Antibody Fv design against a DUF2442 domain-containing protein from Sphingomonadaceae

Target sequence: MIVPLDHTICDVRFERRSLCVELGDGRLLCAPLEWFPILNAAKAGQLDGFEIAGDGLSISWPDLGETVSSDFLLARRTGSEKML

Starting Fv: VH: DVQLVESGGGLVQPGGSRKLSCSASGFTFSRYRMHWVRQAPEKGLEWVAYIARGSLPIYYADTVKGRFTISRDDPKNTLFLQMTSLRSEDTAMYYCVREPEASGRDGQIFWGQGTTLTVSS VL: DIVMTQATSSVPVTPGESVSISCRSSKSPVFDDGDSQLYWFLQRPGQSPQLLIYRASNRASGVPDRFSGSGSGTAFTLTISRLEAEDVGVYYCMQMTWRSLTFGAGTKLELK

Folding the sequences together gives this model.
């Protein structure tokens, strides 16, 4: 069975100073927080204040003024891509 | 104080429907991933359903797919499990379970006291 | 799907002794290559499960230091030193990765 490409963000976790997301097609993408200076400087409680957009294609931190899209993560991934 | 209080169980006939509720207090409910986990009498723990913050994504165990619906009402700090087409094997204590936040730094997982569903004719 | 196996279903115990409970996973329960997402719970008779250990080796708040968790990869151990009578019940290991929770079948500690 072929799994269709689906760039929607299903889940967000933080691991080893990286932003890690699960996409709707089952891919896991992790990017170092170092790439996002505002997130890198934030405390854990501030990082937990994210919202996934209604279309599922971006994550925003309203209190920090930061937004990260799934397409940005896919275009700049460091090789931390896995199938779940 | 963190509290999770389940309700809505009781006796239901096979093929029937029931909606369970879990009332949350003592924390910012909307920030937490939530689960339902059940335990049949004298049996182990079985994961049932998951709902992320913001209500999507949602995942179900294969044993309940198509019959159960998990949902949340964040303004009312309430988690729900709508159950239909109930079977005798759905008889269990149902627990509401809270995951840690995405940063995971405190690691705490909290369980409610449970509510008993009995599916019997 | 990660299958959690607790090979021993019951262990008779005597207060004061040390006891170890094993848990194995079918693959390493990590989100990425970080900490093992392996949790230990105690369910005393008539009660809901109580968290003892999170991420393989960290004691939850309020849990006595006689409880310790260890292991990595796919093999994990809960050790109870100087066991007390109130430590009897069923011990479950659980993995928590991206899509679901998976539990071991449980290991019951019973007074001998």
């Amino acid at each position: 069975m072929i799994v269709p490409l689906d760039h929607t963000i299903c889940d967000v976790r933080f691991e080893r100073r990286s932003l890690c997301v699960e996409l709707g097609d089952g891919r896991l993408l992790c990017a170092p927080l170092e790439w996002f200076p505002i997130l890198n400087a934030a405390k854990a409680g501030q990082l937990d204040g994210f919202e996934i957009a209604g279309d599922g294609l971006s994550i925003s931190w309203p209190d920090l003024g930061e937004t990260v899209s799934s397409d940005f993560l896919l275009a700049r991934r460091t090789g931390s891509e896995k199938m779940l | 104080d963190v509290q999770l209080v389940e309700s809505g169980g009781g006796l239901v006939q096979p093929g029937g429907s029931r909606k369970l509720s879990c009332s949350a207090s003592g924390f910012t409910f909307s920030r937490y991933r939530m689960h339902w986990v059940r335990q049949a009498p004298e049996k182990g723990l079985e994961w049932v359903a998951y709902i992320a913050r913001g209500s999507l994504p949602i995942y179900y165990a294969d044993t309940v797919k198509g019959r159960f619906t998990i949902s949340r009402d964040d303004p009312k700090n309430t988690l729900f499990l709508q159950m239909t087409s109930l079977r005798s094997e759905d008889t269990a204590m149902y627990y509401c379970v809270r995951e840690p936040e995405a940063s995971g730094r405190d690691g705490q997982i909290f369980w409610g006291q449970g509510t008993t569903l009995t599916v019997s004719s | 799907d990660i299958v959690m196996t607790q090979a021993t279903s019951s262990v008779p115990v005597t207060p004061g002794e040390s006891v170890s409970i094993s848990c194995r996973s079918s693959k390493s329960p990590v989100f990425d290559d970080g900490d093992s997402q392996l949790y230990w719970f105690l369910q005393r008779p008539g009660q809901s499960p109580q968290l003892l250990i999170y991420r393989a080796s960290n004691r939850a708040s309020g849990v006595p230091d006689r409880f310790s968790g260890s292991g990595s990869g796919t093999a994990f151990t809960l050790t109870i030193s100087r066991l007390e009578a109130e430590d009897v019940g069923v011990y479950y290991c659980m993995q928590m990765t991206w899509r679901s929770l998976t539990f071991g079948a449980g290991t019951k500690l019973e007074l001998k």

The site centered on the target's strand from Cys10 to Glu15, the neighboring strand around Glu22, and a helix and loop running from Ala44 to Phe50. Binder residues carry H: or L: for the heavy or light chain, numbered sequentially along each chain rather than by an antibody scheme; unprefixed residues belong to the target. All structures and outcomes here were computed, and none was measured at the bench. Each candidate was built on the current lead, initially the starting Fv, and compared with it.

The first candidate combined H:R31P, H:Y59D and L:F31M, and predicted affinity held. H:Arg31 lost its hydrogen bond to the Gly45 backbone and H:Tyr59 its bond to Glu22, while the methionine lay against Glu15, Cys20 and Cys30 instead of Arg13. Gains may have offset losses, and the starting Fv remained the lead.

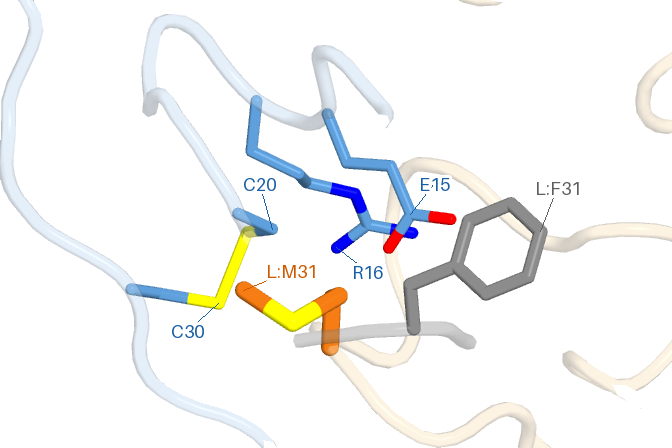
L:F31M near Glu15, Cys20 and Cys30, with the old binder overlaid on the new pose, the old side chain gray, the new one orange and target residues blue. Each close-up shows one of several predicted models, with close polar atoms joined by dashes; the text goes by what most predictions agree on, which may be fewer bonds.

H:R33A was evaluated for its effect on binding, and the prediction was strongly unfavorable. The arginine in CDR-H1 had formed a salt bridge with Asp11, hydrogen-bonded to the Val12 backbone and rested against Arg13 despite their like charge. With alanine the complex could not be modelled reliably, suggesting that the long side chain helped seat the Fv on this strand.

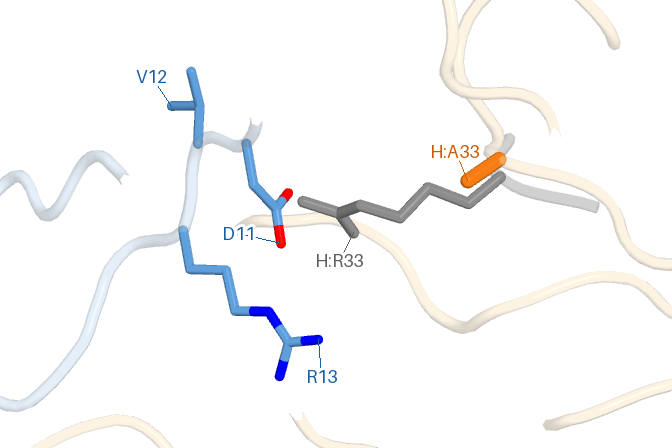
H:R33A beside Asp11, Val12 and Arg13.

The H:A102L candidate was expected to bind much more weakly than the current lead. H:Ala102 in CDR-H3 had nestled against Phe14 and Phe50, its backbone hydrogen-bonding to Asp48 and to the main chain of Phe14. No dependable binding mode emerged with leucine, which was probably too large for so close an approach.

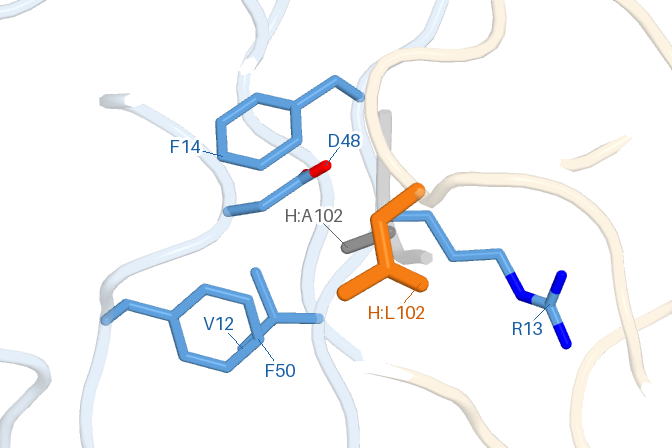
H:A102L among Arg13, Phe14, Asp48 and Phe50.

With H:E101P, the binder was expected to bind more tightly. The glutamate had pressed a negative charge against Asp48, and proline kept the contact without the repulsion. Its ring may also have stiffened CDR-H3. Although L:Asp32 lost a salt bridge to Lys82, this candidate became the current lead.

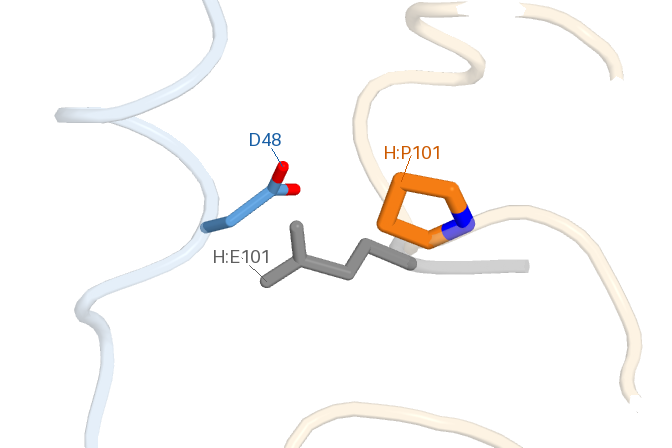
H:E101P next to Asp48.

The replacement H:P57R gave a large predicted gain in affinity. Proline at this CDR-H2 position had touched only Cys10. Arginine kept that contact and reached on to form a salt bridge with Glu22 and hydrogen bonds to the backbone of Leu23 and Gly24, a natural fit for a positive group rich in hydrogen-bond donors. Next door, H:Leu56 settled against Cys10 and Ile52. The replacement was carried forward.

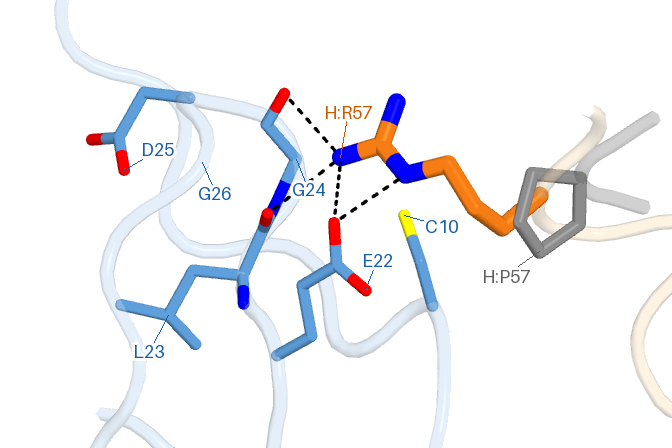
H:P57R with Cys10 and the stretch from Glu22 to Gly26.

Judged against the current lead, a candidate with H:L56I, H:Y59F and L:F31N had a looser predicted hold. Isoleucine no longer reached Ile52, and phenylalanine lacked the hydroxyl that had bonded to Glu22. Asparagine traded the ring's nonpolar contacts, by now with Cys20, Leu28 and Cys30, for a hydrogen bond to Glu15. H:Arg57 also lost its bonds to the target backbone, so no single cause could be assigned.

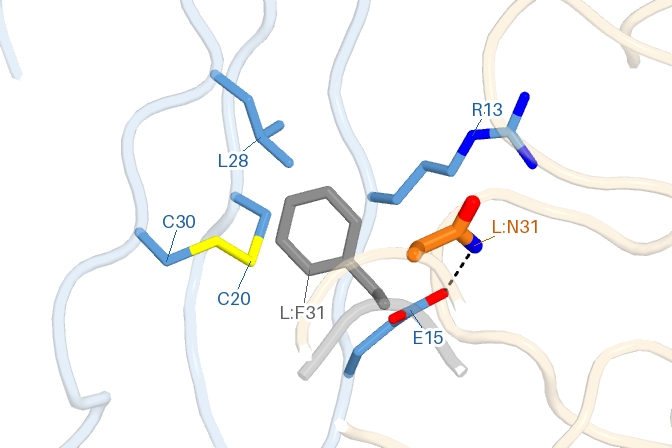
L:F31N near Glu15, Cys20, Leu28 and Cys30.

As a result of H:R31Y, H:R105Y and L:W98D, predicted affinity fell sharply. Both tyrosines kept the contacts of the arginines they replaced. L:Trp98 in CDR-L3, however, had covered Asp11 to Arg13, Cys20 to Glu22, and Leu28, whereas aspartate only grazed Arg13 and Leu84. Stripping that broad cover and placing an acid near acidic residues was the likeliest cause, though it was not tested alone.

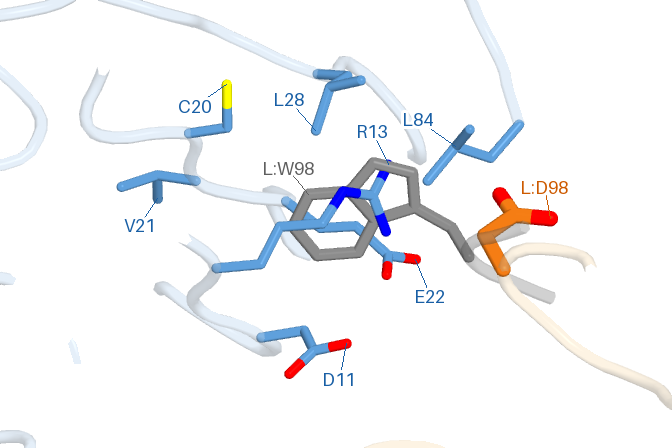
L:W98D facing Asp11, Arg13, Cys20, Glu22 and Leu28.

When H:R105E was evaluated, the predicted effect on binding was neutral. Glutamate leaned on Ala44 just as arginine had, so this CDR-H3 contact appeared indifferent to charge. The lead was kept.

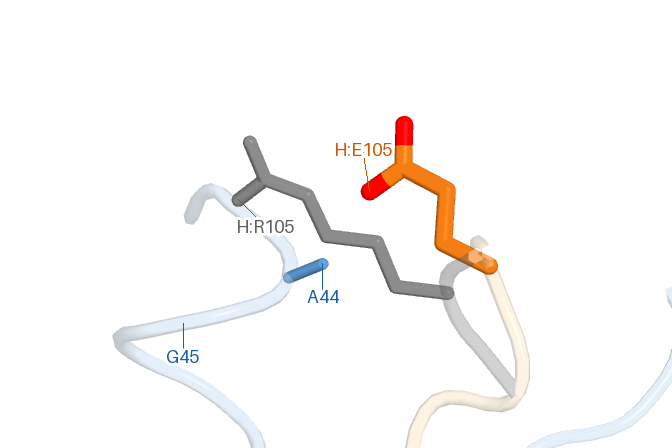
H:R105E beside Ala44 and Gly45.

One would have expected the H:S103T candidate to bind more weakly than the current lead. Threonine retained the serine's hydrogen bonds to Asp48 and its contact with Ala44, and additionally touched Phe14 and Leu47. More contact evidently did not mean a better fit. H:Arg31 slipped off Asp48, and the extra methyl may have crowded the loop, but the contacts offered no clear explanation.

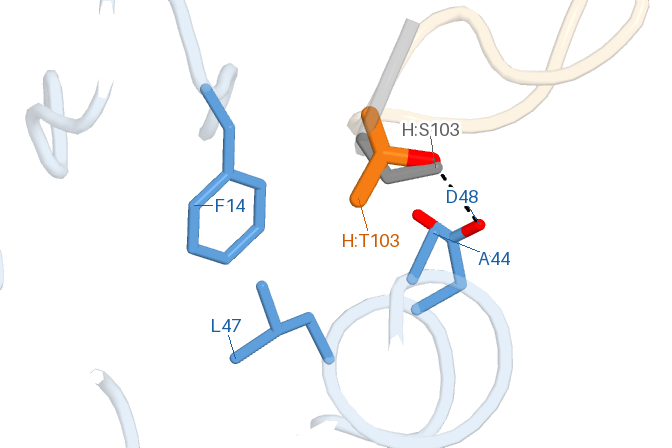
H:S103T among Phe14, Ala44, Leu47 and Asp48.

With L:R99S, the binder was expected to bind about as tightly as before, and the lead stood. Serine gave up a salt bridge to Glu22 and a contact with Leu84. That bridge may have been dispensable because H:Arg57 already paired with Glu22, or offset by a new one between H:Arg105 and Asp48.

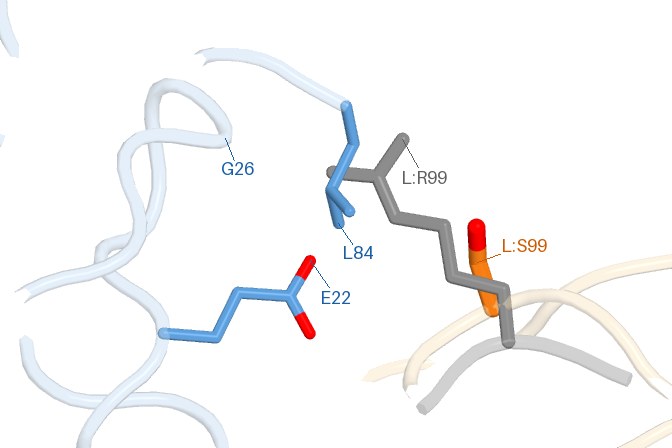
L:R99S near Glu22, Gly26 and Leu84.

The H:Y50W replacement brought a predicted loss of affinity. The tyrosine hydroxyl in CDR-H2 had hydrogen-bonded to Asp11, whereas tryptophan merely brushed Asp11 and Glu22. H:Arg33 also lost its bond to Val12 and H:Pro101 its contact with Asp48, suggesting that the wider ring disturbed the surrounding fit.

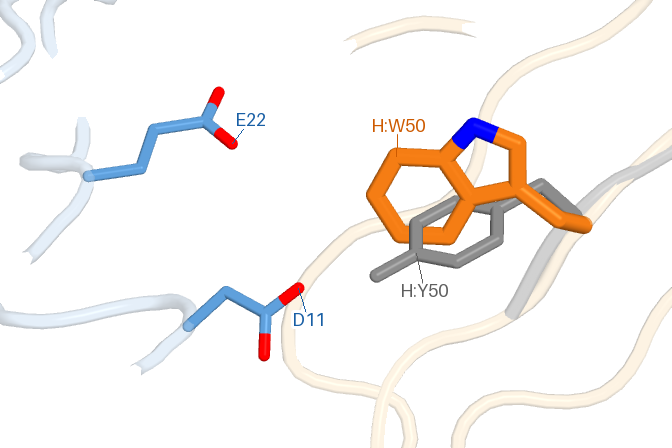
H:Y50W beside Asp11 and Glu22.

With H:R33D, H:Y50N and H:R53G together, the modelled hold on the target was far looser. The original residues had engaged Asp11 to Arg13 and, through H:Arg53, the backbone of Asp48 and Phe50. The candidate could not be placed on the target with any certainty. Losing H:Arg33 might have sufficed, given the alanine result, so little could be concluded about the other replacements.

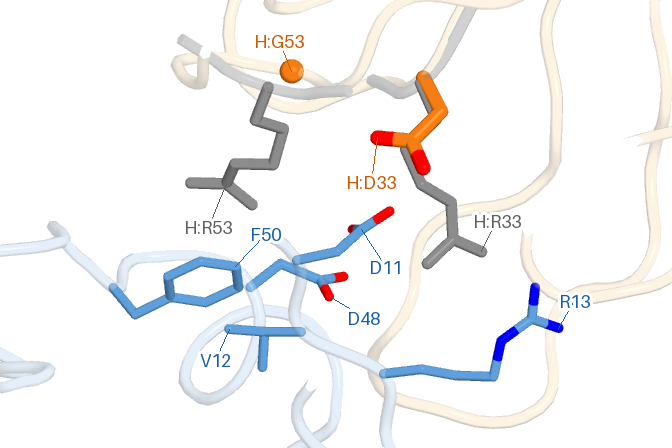
H:R33D and H:R53G overlaid on the earlier design's pose, with Asp11, Val12, Arg13, Asp48 and Phe50.

After H:Y50R, H:L56T and L:D35R, predicted affinity held, leaving the lead in place. Arginine at H:50 lost the hydrogen bond to Asp11. Threonine gave up Ile52 but stayed against Cys10 and bonded to its backbone, while the charge reversal at L:35 exchanged a salt bridge with Arg16 for one with Glu15. These looked like roughly even trades overall.

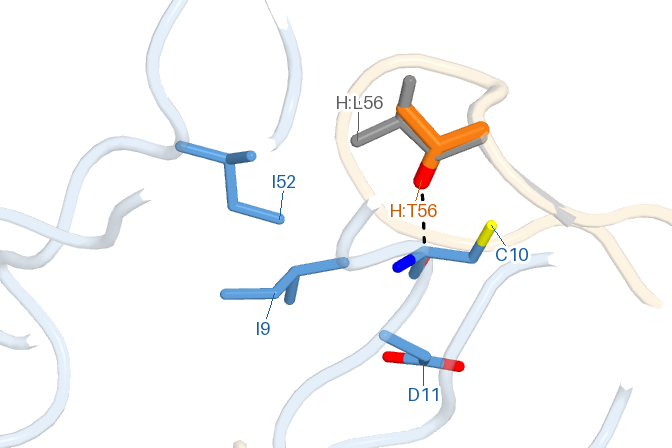
H:L56T near Ile9, Cys10, Asp11 and Ile52.

The combination of H:Y50F, H:R57G and L:R99D was evaluated, and the prediction was strongly unfavorable. Phenylalanine could not hydrogen-bond to Asp11, glycine erased the arginine's bonds to Glu22, Leu23 and Gly24, and aspartate removed the other salt bridge to Glu22. The earlier single replacements pointed to H:57 as the main loss, although an acid at L:99 may also have been repelled by Glu22.

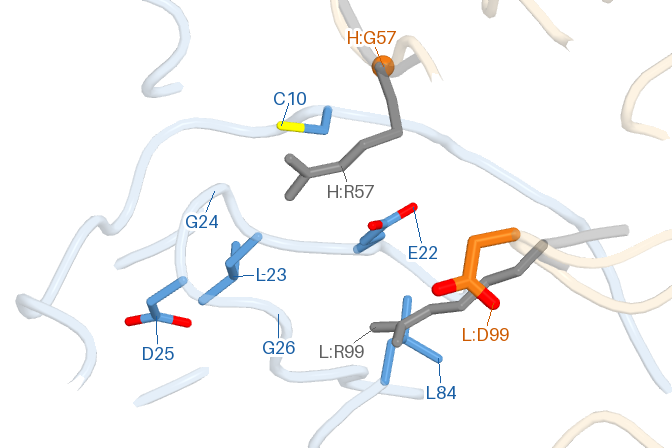
H:R57G and L:R99D with Cys10, Glu22, Leu23, Gly24 and Leu84.

A candidate carrying H:R105Y, L:T97S and L:W98F was expected to bind about as tightly as the current lead, and was not adopted. Tyrosine stayed on Ala44, and the serine's backbone bonded to Arg13. Phenylalanine covered much of the tryptophan's patch, including Arg13, Cys20 and Leu28, which suggested that an aromatic face mattered more than the indole itself. H:Arg33 lost its salt bridge to Asp11 without an evident net cost.

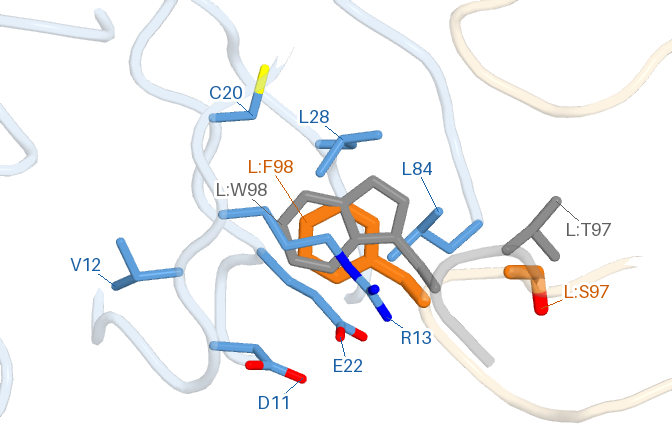
L:W98F and L:T97S near Asp11, Arg13, Cys20, Glu22 and Leu28.

With H:R31P alone, the binder was expected to bind less tightly. Proline abandoned the arginine's contact with Asp48, and H:Arg53 lost its bond to that residue's backbone. The same replacement had been part of the neutral first candidate, where its companions or the different background may have hidden a cost.

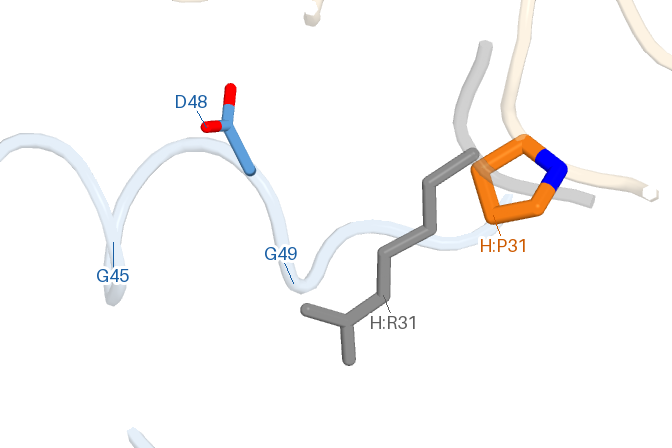
H:R31P near Gly45, Asp48 and Gly49.

Together, L:D32S, L:A56V and L:M96K gave a predicted gain in affinity, and all were carried forward. The first two made no lasting target contact, and the lysine sat near the like-charged Arg13, so direct contacts did not explain the result. Elsewhere, H:Tyr50 gained a hydrogen bond to Arg13 and L:Trp98 engaged Glu15, while H:Arg33 lost its bonds to Asp11 and Val12. The benefit may have been indirect and could not be credited to any one replacement.

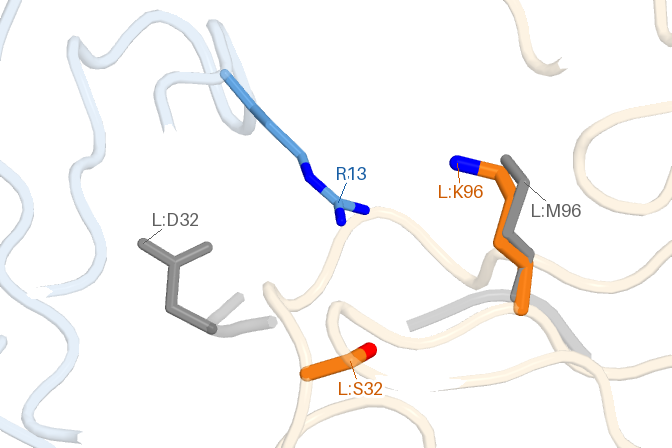
L:D32S and L:M96K with Arg13, the old binder overlaid on the new pose.

Judged against the new lead, the H:L56D candidate had a much looser predicted hold. Leucine had rested on Cys10 and Ile52, and aspartate kept neither contact. Since threonine had been tolerated in combination while still touching Cys10, the likely problem was a charge that left this nonpolar patch uncovered.

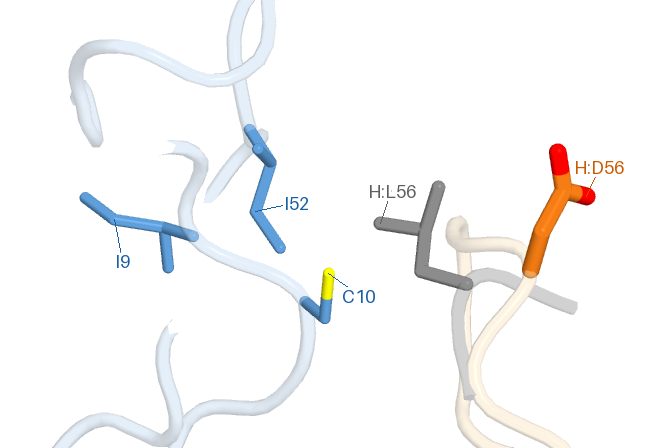
H:L56D near Ile9, Cys10 and Ile52.

The best design overall carried H:P57R, H:E101P, L:D32S, L:A56V and L:M96K. Its interface was modelled with confidence, and it was predicted to bind far better than the starting Fv.

Final Fv: VH: DVQLVESGGGLVQPGGSRKLSCSASGFTFSRYRMHWVRQAPEKGLEWVAYIARGSLRIYYADTVKGRFTISRDDPKNTLFLQMTSLRSEDTAMYYCVREPPASGRDGQIFWGQGTTLTVSS VL: DIVMTQATSSVPVTPGESVSISCRSSKSPVFSDGDSQLYWFLQRPGQSPQLLIYRVSNRASGVPDRFSGSGSGTAFTLTISRLEAEDVGVYYCMQKTWRSLTFGAGTKLELK

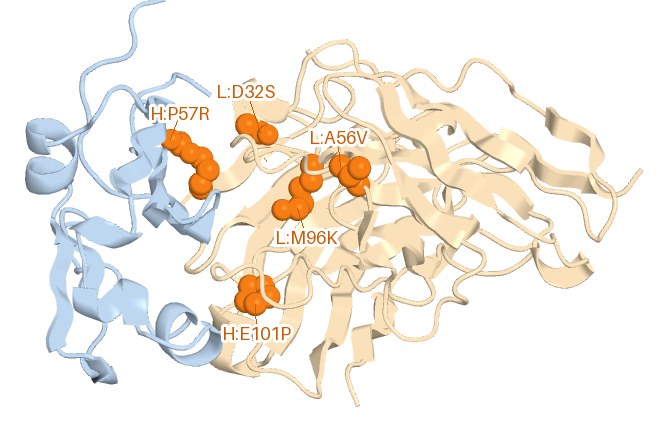
The whole final complex, with the target pale blue, the binder pale orange and side chains that differ from the start as orange spheres.

The predictions favored an interface carried by arginine at H:57 for Glu22 and the adjoining backbone, an aromatic at L:98 over Arg13, Cys20 and Leu28, and arginine at H:33 against the Arg13 strand, even without its salt bridge. Along the target's helix, they favored a compact CDR-H3, with uncharged proline at H:101, alanine at H:102 and serine at H:103. Leucine at H:56, tyrosine at H:50 and arginine at H:31 were worth keeping, whereas H:105 tolerated varied side chains and L:99 could drop its charge. The things to avoid were added bulk at H:50, H:102 or H:103, truncation of H:Arg33 or H:Arg57, and acids at H:56, H:101 or, probably, L:98.